The starting design was a 63-residue minibinder against peptide deformylase from Elusimicrobium minutum. It lay on the enzyme with a short N-terminal strand paired to a target strand and its third helix pressed against the neighbouring surface.

Target sequence: MAVRRIVKYGEDILRQKLKPVDFKTLEPQLDAILQDMHDTCMSFQGAGLSANQIGLTHRIAMIFIPEKTPKGEAQKFKRYVVINPVIVSKKGCVTDEEGCLSLPGLWVEIERAESIVVHCLNEKGLPVEIHAKGFLAKALQHEIDHLDGKIFIDHADPKLKPEIKKELKKLSKNWS

Starting binder sequence: MRKVETREPITPEEFEEFWAKFNEYLNGDRSKELPQELLKIAKQFDSPIWYFIAKEIAEYLKQ

Here is the predicted structure of the unmutated complex.
């Protein structure tokens, strides 16, 4: 359908906790919403996107995970669509760099749970339980935070927050 | 390692460099040096999906 504008740091919708959707009400619009999220995420080279990052208020996120690919074949991706997701279990801890399409240019070291369990609806409206580790666990935590009005820098070491604020002021001058 | 970094949008030259290296993987290169090369290139620019691809190839090749 269309590539949408990515909502940027400082805009109010990034701080809004999104309410669960009623799947029956959502279903007639779902394909269009998912197409816009897919096209937008790919156009801006994201690994995931939440609906509020494109100005929508549906509790929906989308994540792309590379699959192991046999020699000589093009890289394949598994797409996860999570509707009304809730993290029901967190274990362990891992630190890695994160970036975000809503804060272009900024990369910060963030601590996340190493493994998680998520309850959600899939794009057919069926309940699923996702057991995630590795990048999928980090991506799910990142995107579900967006749906809760949180952004990845909220998890940064408090000592880094003055530097983060300074860099965001500089970066935001060049955001489209 | 810095805990806060900034990265610029990818240039055409950076994309071509990453893509050339990624094509070595697609064409069957499984050398242990390849993931670090991809990650080094991916860290030069602001692209979450290409950073993720480089990290996942590194994890795959550890096995």
């Amino acid at each position: 359908m269309a590539v949408r504008r990515i909502v940027k740091y400082g805009e109010d919708i990034l701080r809004q906790k999104l309410k669960p959707v009623d799947f029956k009400t959502l279903e007639p619009q779902l394909d269009a919403i998912l197409q816009d999220m897919h096209d937008t995420c790919m156009s801006f080279q994201g690994a995931g996107l939440s609906a509020n990052q494109i100005g929508l208020t549906h509790r929906i996120a989308m994540i792309f995970i590379p699959e192991k690919t046999p020699k000589g074949e093009a890289q394949k991706f598994k797409r996860y669509v999570v509707i009304n997701p809730v993290i029901v279990s967190k274990k362990g801890c891992v630190t890695d760099e994160e970036g975000c399409l809503s804060l272009p240019g900024l990369w910060v070291e963030i601590e996340r749970a190493e493994s998680i369990v998520v309850h959600c609806l899939n794009e057919k409206g069926l309940p699923v339980e996702i057991h995630a580790k590795g990048f999928l666990a980090k991506a799910l935590q990142h995107e579900i935070d967006h749906l809760d009005g949180k952004i990845f820098i909220d998890h940064a070491d408090p000592k880094l927050k003055p530097e983060i604020k300074k860099e965001l002021k500089k970066l935001s001058k060049n955001w489209s | 390692m810095r805990k806060v970094e900034t990265r610029e949008p990818i240039t055409p030259e950076e994309f071509e460099e990453f893509w050339a290296k990624f094509n070595e993987y697609l064409n069957g290169d499984r050398s242990k040096e390849l993931p670090q090369e991809l990650l080094k290139i991916a860290k030069q620019f602001d692209s979450p999906i290409w950073y993720f691809i480089a990290k996942e190839i590194a994890e795959y090749l550890k096995q």

The binder's strand and flanking residues made backbone hydrogen bonds to target Gly105, Trp107 and Glu109. Binder Arg7, Asp46, Pro48 and Tyr51 gathered around target Trp107, while binder Ile49 and Phe52 touched target Ala47.

All structures and effects described here were computed, not measured, with each outcome resting on a prediction of the interface. Each variant was made from and compared with the best design so far, called the template. Residues belong to the binder unless marked as the target's.

The first variant changed lysine 3 to tyrosine, tyrosine 25 to serine and lysine 43 to histidine. It was expected to be a far weaker binder, and could not be placed reliably on the target. Lys43 had formed a salt bridge with target Glu97, which a shorter, mostly neutral histidine would struggle to keep, though any of the changes could have contributed.

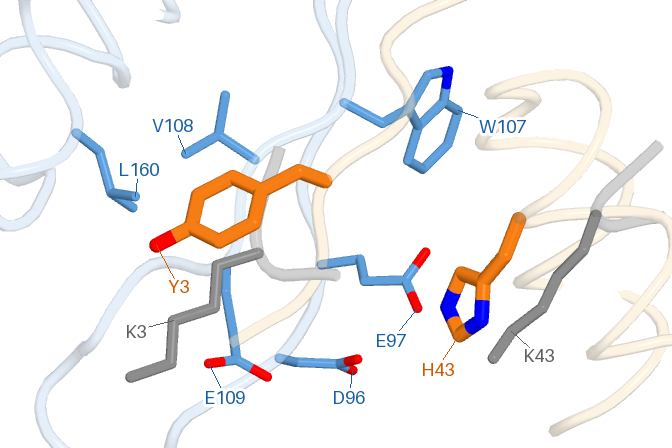
Lysine 3 to tyrosine and lysine 43 to histidine, overlaid on the template's pose near target Glu97 and Glu109, with old side chains gray, new ones orange and target residues blue. Throughout, dashed lines are the polar contacts of just the one model drawn; some don't hold up in repeat predictions, and the text doesn't count them.

Changing glutamate 5 to serine, proline 35 to alanine and tyrosine 60 to glutamate gave what was expected to be a stronger binder. Ser5 kept the backbone bond to target Trp107 while removing a negative charge beside target Glu97, which plausibly relieved repulsion. Position 35 made no lasting contact, and position 60 lost its packing on target Lys68. This variant became the template.

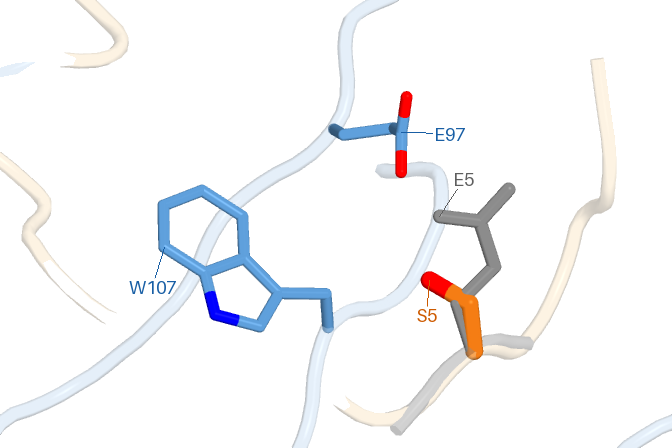
Glutamate 5 to serine, beside target Glu97 and Trp107.

With lysine 3 to proline, leucine 26 to isoleucine and proline 48 to glutamine, predicted binding was about the same. Pro3 preserved the lysine's contacts, and Gln48 gained a hydrogen bond to the backbone of target Gly99. Losses elsewhere, including the Lys43 salt bridge, may have offset that gain. The template was retained.

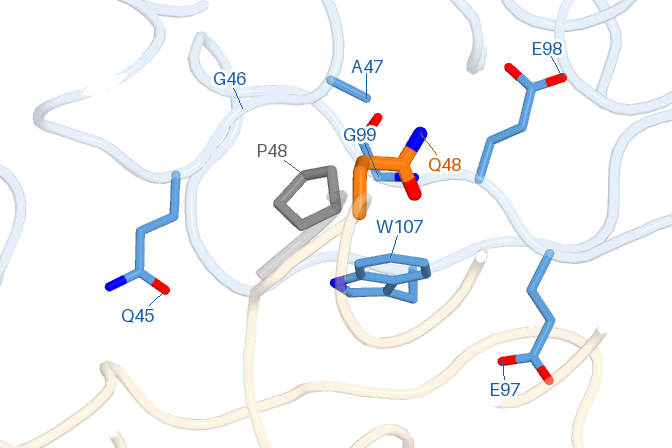
Proline 48 to glutamine, near target Ala47, Gly99 and Trp107.

The next variant carried leucine 26 to threonine, serine 47 to arginine and proline 48 to glutamate, and was expected to bind far more weakly. Thr26 and Glu48 gained hydrogen bonds, and Arg47 still held target Gln45. However, position 48 left target Trp107, and the links from Lys43 to target Glu97 and Tyr51 to target Asp96 disappeared. An added carboxylate may have suited this acidic neighbourhood poorly.

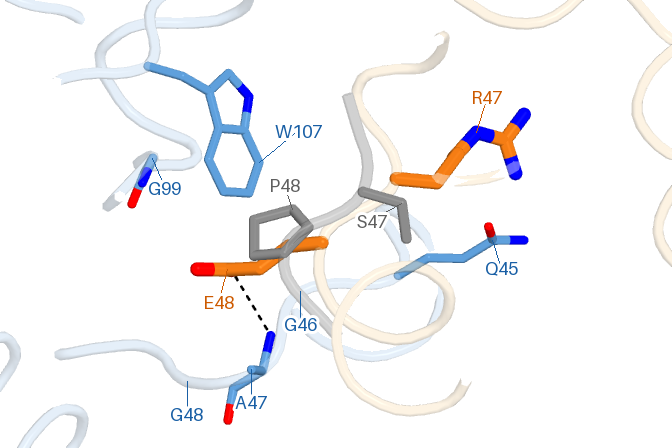
Proline 48 to glutamate and serine 47 to arginine, near target Gln45, Ala47 and Trp107.

Arginine 7 to tyrosine, leucine 26 to valine and serine 47 to leucine produced a far weaker predicted binder, with no dependable pose. Arg7, just past the strand, had both paired with target Glu97 and lain against target Trp107. Tyrosine could offer packing but no positive charge, and Leu47 lacked the hydroxyl with which serine could bond to target Gln45.

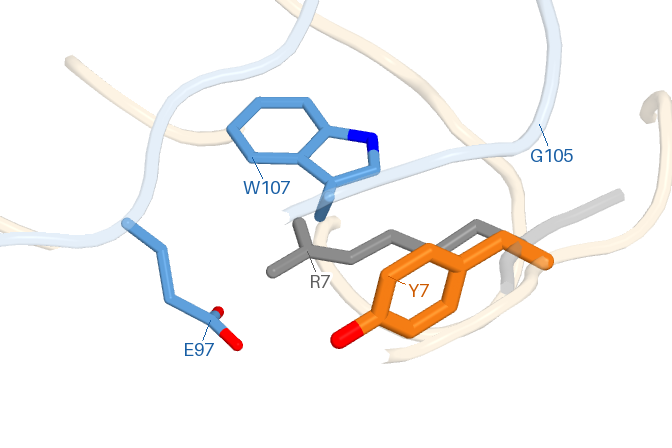
Arginine 7 to tyrosine, beside target Glu97, Gly105 and Trp107.

A variant combining asparagine 27 to lysine, serine 47 to glycine, isoleucine 49 to alanine and phenylalanine 52 to tryptophan was expected to be a weaker binder. Gly47 lost the hydrogen bond to target Gln45, and Ala49 no longer reached target Ala47, Phe64 or Phe77. Despite its size, Trp52 only grazed target Phe135, suggesting that extra bulk did not fit usefully there.

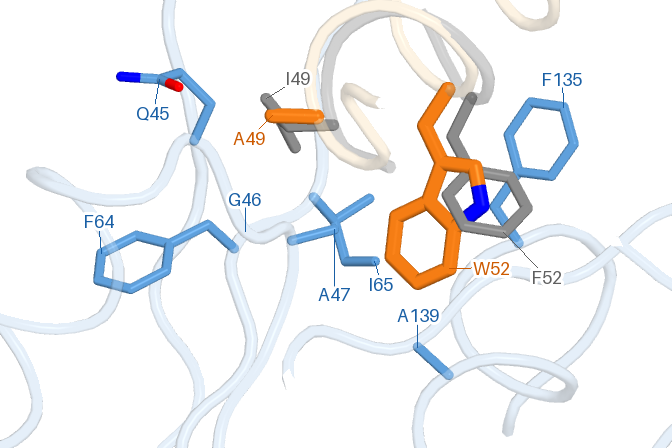
Isoleucine 49 to alanine and phenylalanine 52 to tryptophan, near target Ala47, Phe64 and Phe135.

Arginine 7 to threonine, aspartate 46 to valine, isoleucine 53 to valine and glutamate 56 to tyrosine came next. The result was expected to bind far more weakly and had no trustworthy pose. Asp46, in the loop before the third helix, had hydrogen-bonded to target Trp107 and the backbone of target Gly105. Valine's side chain could make neither bond, and threonine could not replace the Arg7 salt bridge.

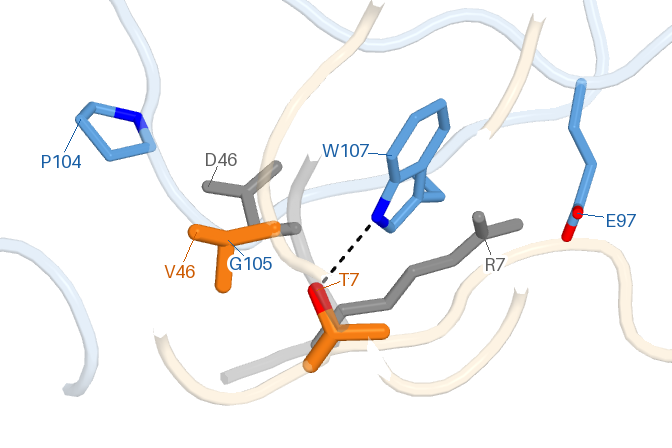
Arginine 7 to threonine and aspartate 46 to valine, around target Glu97, Gly105 and Trp107.

When arginine 2 to alanine, arginine 7 to asparagine, leucine 26 to lysine and aspartate 46 to valine were combined, a far weaker binder was again expected. No reliable pose emerged. The changes removed the side chains bonding to target Glu163, Glu97 and Trp107, probably stripping anchors from both ends of the strand.

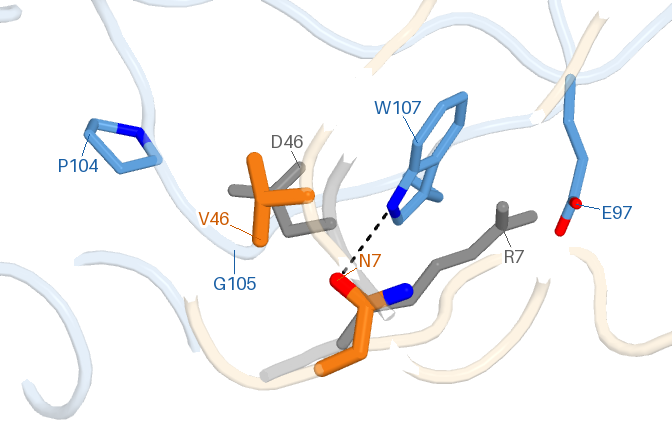
Arginine 7 to asparagine and aspartate 46 to valine, near target Glu97, Gly105 and Trp107.

Lysine 3 to tyrosine, proline 48 to leucine and glutamate 56 to alanine yielded a weaker predicted binder. Tyr3 kept the backbone bond to target Glu109, and Leu48 reached further, to target Gly99, Cys100 and Leu101. Against this, Ala56 lost the packing on target Phe135, and Glu59 came near the like charge of target Asp96. Wider hydrophobic contact at position 48 was evidently not enough.

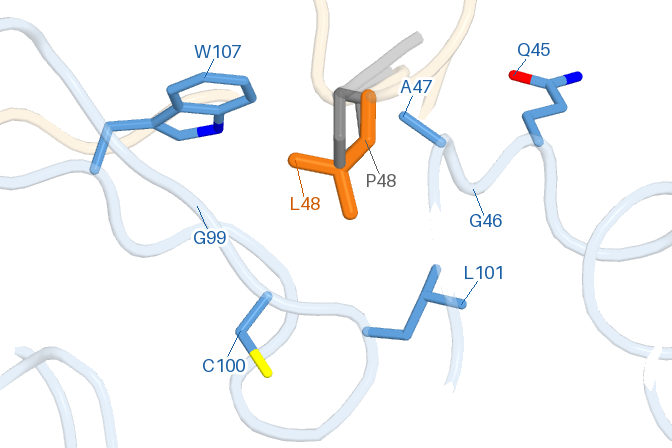
Proline 48 to leucine, among target Gly99, Cys100, Leu101 and Trp107.

The variant with arginine 7 to leucine, tyrosine 51 to serine and lysine 55 to arginine was expected to be a far weaker binder, and its placement was uncertain. Arg55 preserved the charge facing target Asp96. Leu7 could not pair with target Glu97, however, and Ser51 lacked the ring that had packed on target Trp107 and carried a hydroxyl to target Asp96.

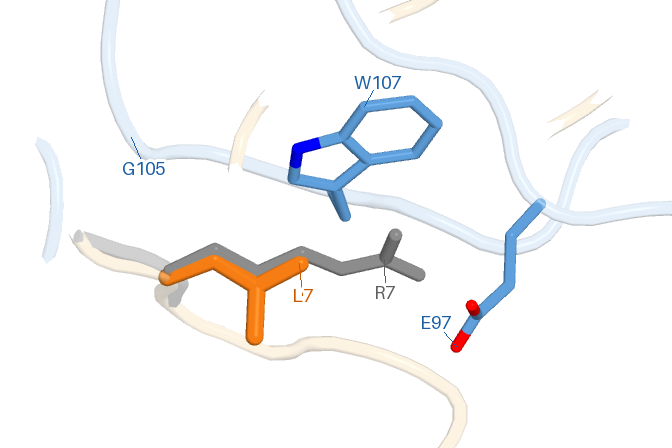
Arginine 7 to leucine, beside target Glu97 and Trp107.

Changing lysine 3 to isoleucine, asparagine 23 to tyrosine, aspartate 46 to glutamine and phenylalanine 52 to methionine also gave a far weaker predicted binder without a credible pose. Lys3 had tolerated proline, and Asn23 had no lasting contact. Suspicion therefore fell on the longer, uncharged Gln46, or on the loss of the Phe52 ring against target Phe135.

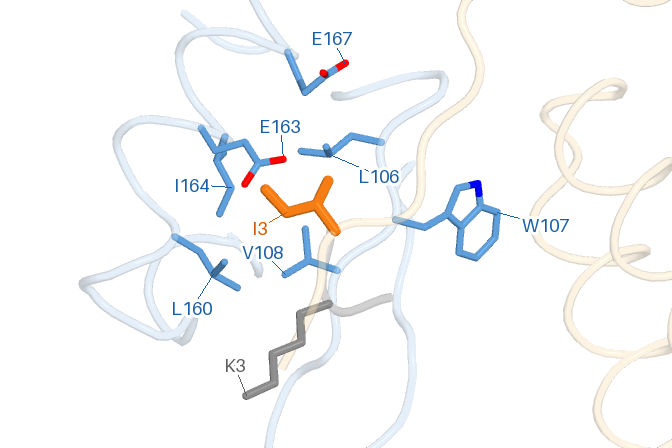
Lysine 3 to isoleucine, near target Val108, Leu160 and Glu163.

Methionine 1 to lysine, asparagine 23 to aspartate and tyrosine 51 to methionine were together expected to weaken binding. The first two positions had little or no contact with the target. Met51 still packed on target Trp107 but lost the hydrogen bond to target Asp96, and the Lys43 salt bridge also disappeared. Hydrophobic packing seemed to replace only part of the tyrosine's role.

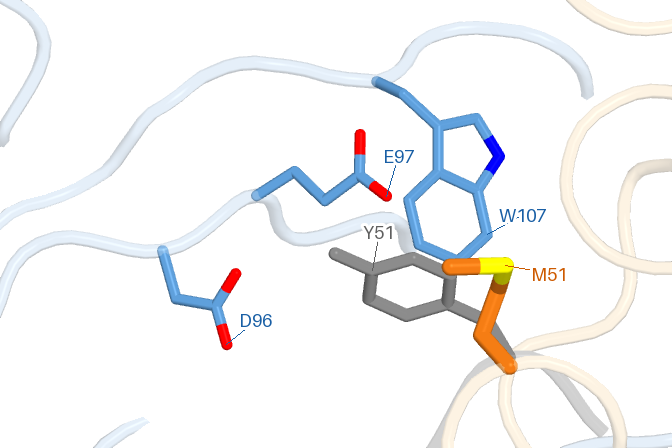
Tyrosine 51 to methionine, beside target Asp96, Glu97 and Trp107.

A far weaker binder was expected from methionine 1 to isoleucine, threonine 6 to valine, aspartate 46 to alanine and isoleucine 49 to proline. The pose was unresolved. Ala46 removed the hydrogen-bonding carboxylate, while proline, having no amide hydrogen, may have disrupted the backbone bond from position 49 to target Gln45.

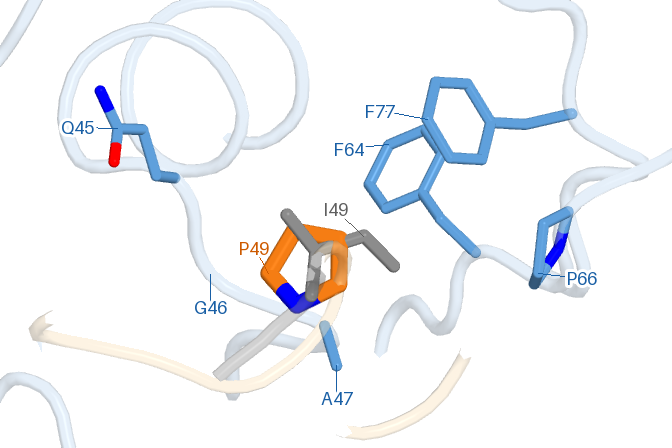
Isoleucine 49 to proline, overlaid on the template's pose near target Gln45, Ala47 and Phe77.

Threonine 6 to serine, aspartate 46 to glutamine and isoleucine 49 to leucine likewise left a far weaker predicted binder that could not be positioned with confidence. Thr6 had packed on target Glu167 and Leu171, and Ile49 on target Phe64 and Phe77. Both replacements were conservative, which pointed again, without proof, to the loss of Asp46.

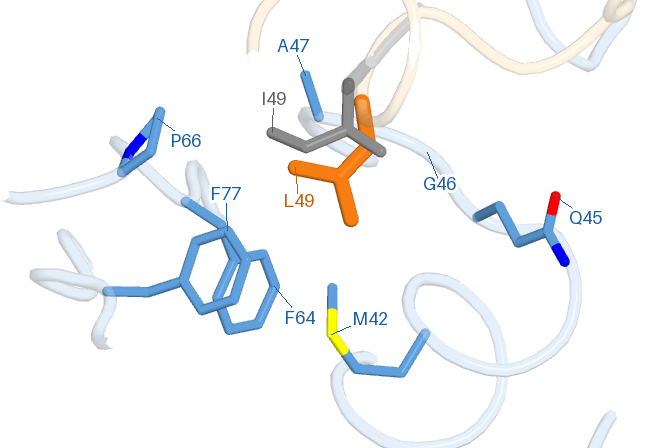
Isoleucine 49 to leucine, near target Gln45, Phe64 and Phe77.

Another variant introduced arginine 7 to asparagine, asparagine 27 to valine, aspartate 46 to glutamate and phenylalanine 52 to lysine. It was expected to bind far more weakly, with no settled pose. Glu46 kept the charge but lengthened the reach, Asn7 gave up the salt bridge, and Lys52 brought a charge to the nonpolar site by target Ala47 and Phe135. Their effects could not be separated.

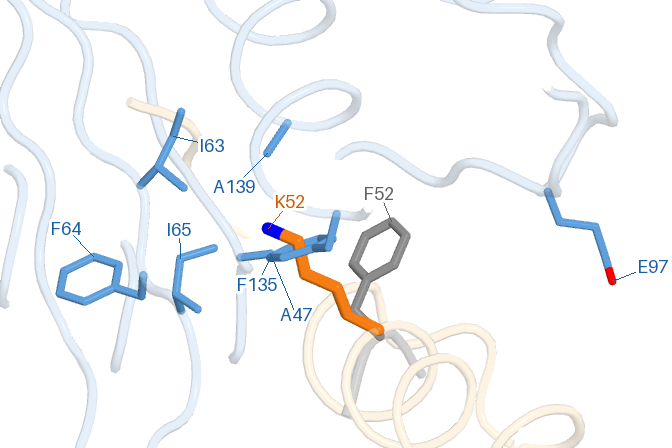
Phenylalanine 52 to lysine, overlaid on the template's pose near target Ala47 and Phe135.

With phenylalanine 15 to glutamine, lysine 43 to arginine and proline 48 to glutamine, the design was expected to be a stronger binder. Arg43 maintained the salt bridge to target Glu97, and Gln48 packed on target Gly99 and Trp107. Gln15 and Trp19 newly engaged target Gln45, although Ser47 and Ile49 each lost a hydrogen bond to it. Gln48 had earlier appeared without net benefit, so the gain probably involved the other changes. All three passed into the new template.

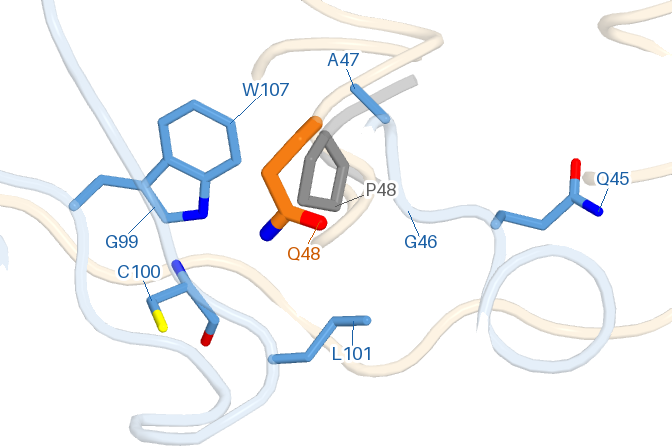
Proline 48 to glutamine, near target Gln45, Gly99 and Trp107.

Arginine 2 to asparagine, valine 4 to threonine and isoleucine 49 to proline made a far weaker predicted binder. Asn2 lost the salt bridge to target Glu163. Thr4 hydrogen-bonded to that glutamate, but put a polar group against target Leu160 and Ile164, which may have been costly. Pro49 no longer touched target Pro66 or Phe77.

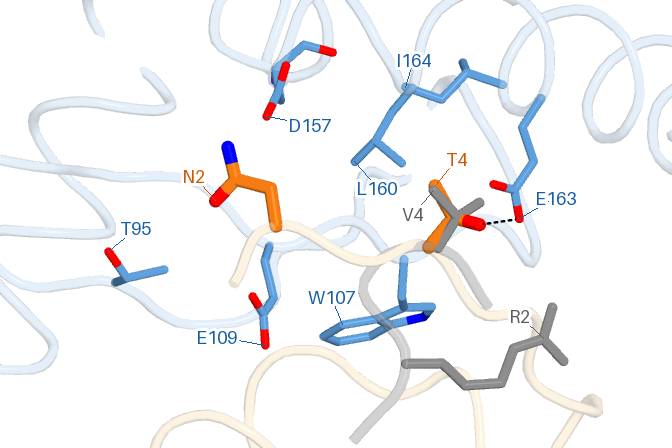
Valine 4 to threonine and arginine 2 to asparagine, near target Leu160, Glu163 and Ile164.

The combination of arginine 2 to glutamate, isoleucine 49 to serine and phenylalanine 52 to leucine was also expected to be a far weaker binder. Glu2, now matching target Glu163 in charge, made no lasting contact. Ser49 retained only target Ala47, and Leu52 left target Ile65 and Pro66 while keeping target Phe135. Losing both a salt bridge and packing offered a likely explanation.

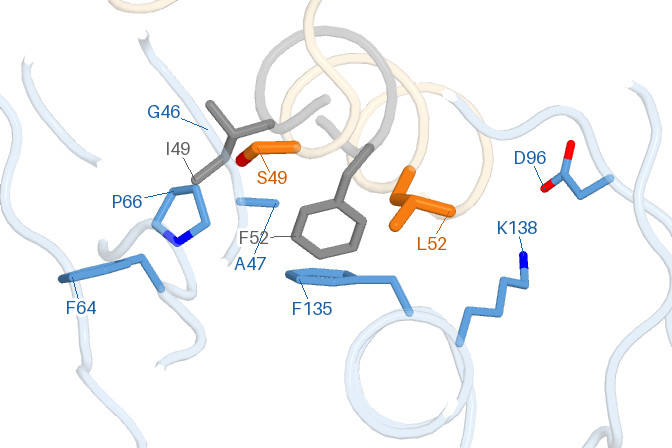
Isoleucine 49 to serine and phenylalanine 52 to leucine, near target Ala47, Pro66 and Phe135.

Leucine 26 to isoleucine, isoleucine 49 to glutamine, phenylalanine 52 to alanine and alanine 58 to leucine gave what was expected to be a stronger binder. Gln49 still packed on target Phe77, restored the backbone bond to target Gln45 and added a hydrogen bond to the backbone of target Gly46. Ala52 touched target Pro66 and Phe135 despite its size, while Leu58 made no steady contact. Ile26 packed on target Thr69, and Asn27 and Arg30 gained bonds to the backbone of that target loop. No change was isolated, but glutamine's mix of reach and polarity may have suited position 49. This variant became the template.

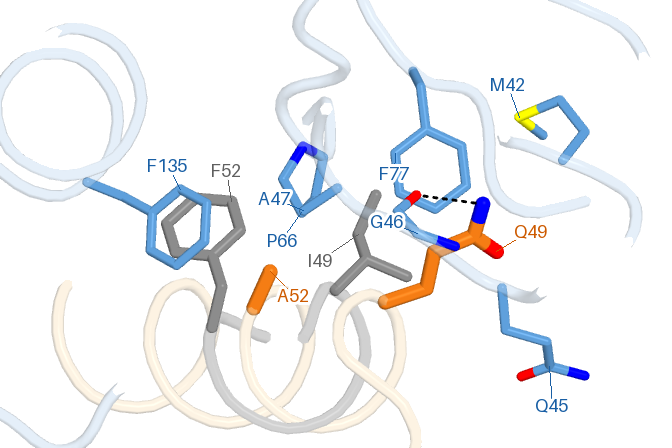
Isoleucine 49 to glutamine and phenylalanine 52 to alanine, near target Gln45, Gly46, Phe77 and Phe135.

That design was the best overall. It had a confidently modelled interface and was expected to be a far stronger binder than the starting design.

Final binder sequence: MRKVSTREPITPEEQEEFWAKFNEYINGDRSKELAQELLKIARQFDSQQWYAIAKEILEELKQ

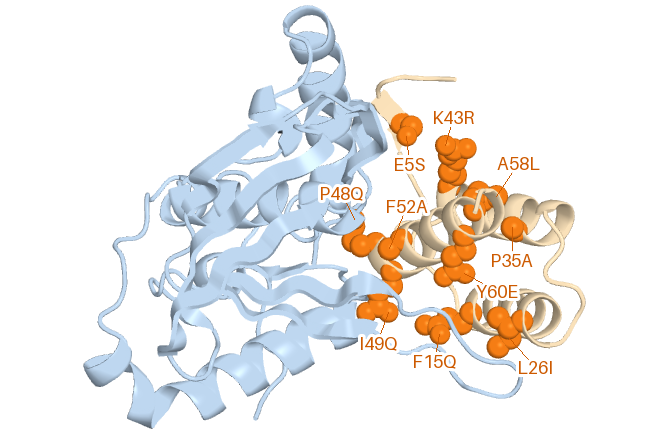
The final complex, with the target pale blue, the binder pale orange and side chains that differ from the start as orange spheres.

For this target, the predictions favored a paired strand with nonpolar Val4 against target Leu160 and Ile164, and neutral Ser5 near target Glu97. They favored positive side chains opposite the target's acids: Arg2 at Glu163, Arg7 and Arg43 at Glu97, and Lys55 at Asp96. Around target Trp107, they favored the short carboxylate of Asp46 and the ring and hydroxyl of Tyr51. Every variant that replaced Arg7 or Asp46 lost its reliable pose, although each carried other changes too.

Near the start of the third helix, the preferred combination was Ser47, glutamines at 48 and 49 to pack and hydrogen-bond along target Gln45 to Ala47, and a small alanine at 52. The predictions argued against replacing Arg2, adding acids near the target's acidic residues, placing proline or a very short side chain at 49, and adding bulk or charge at 52.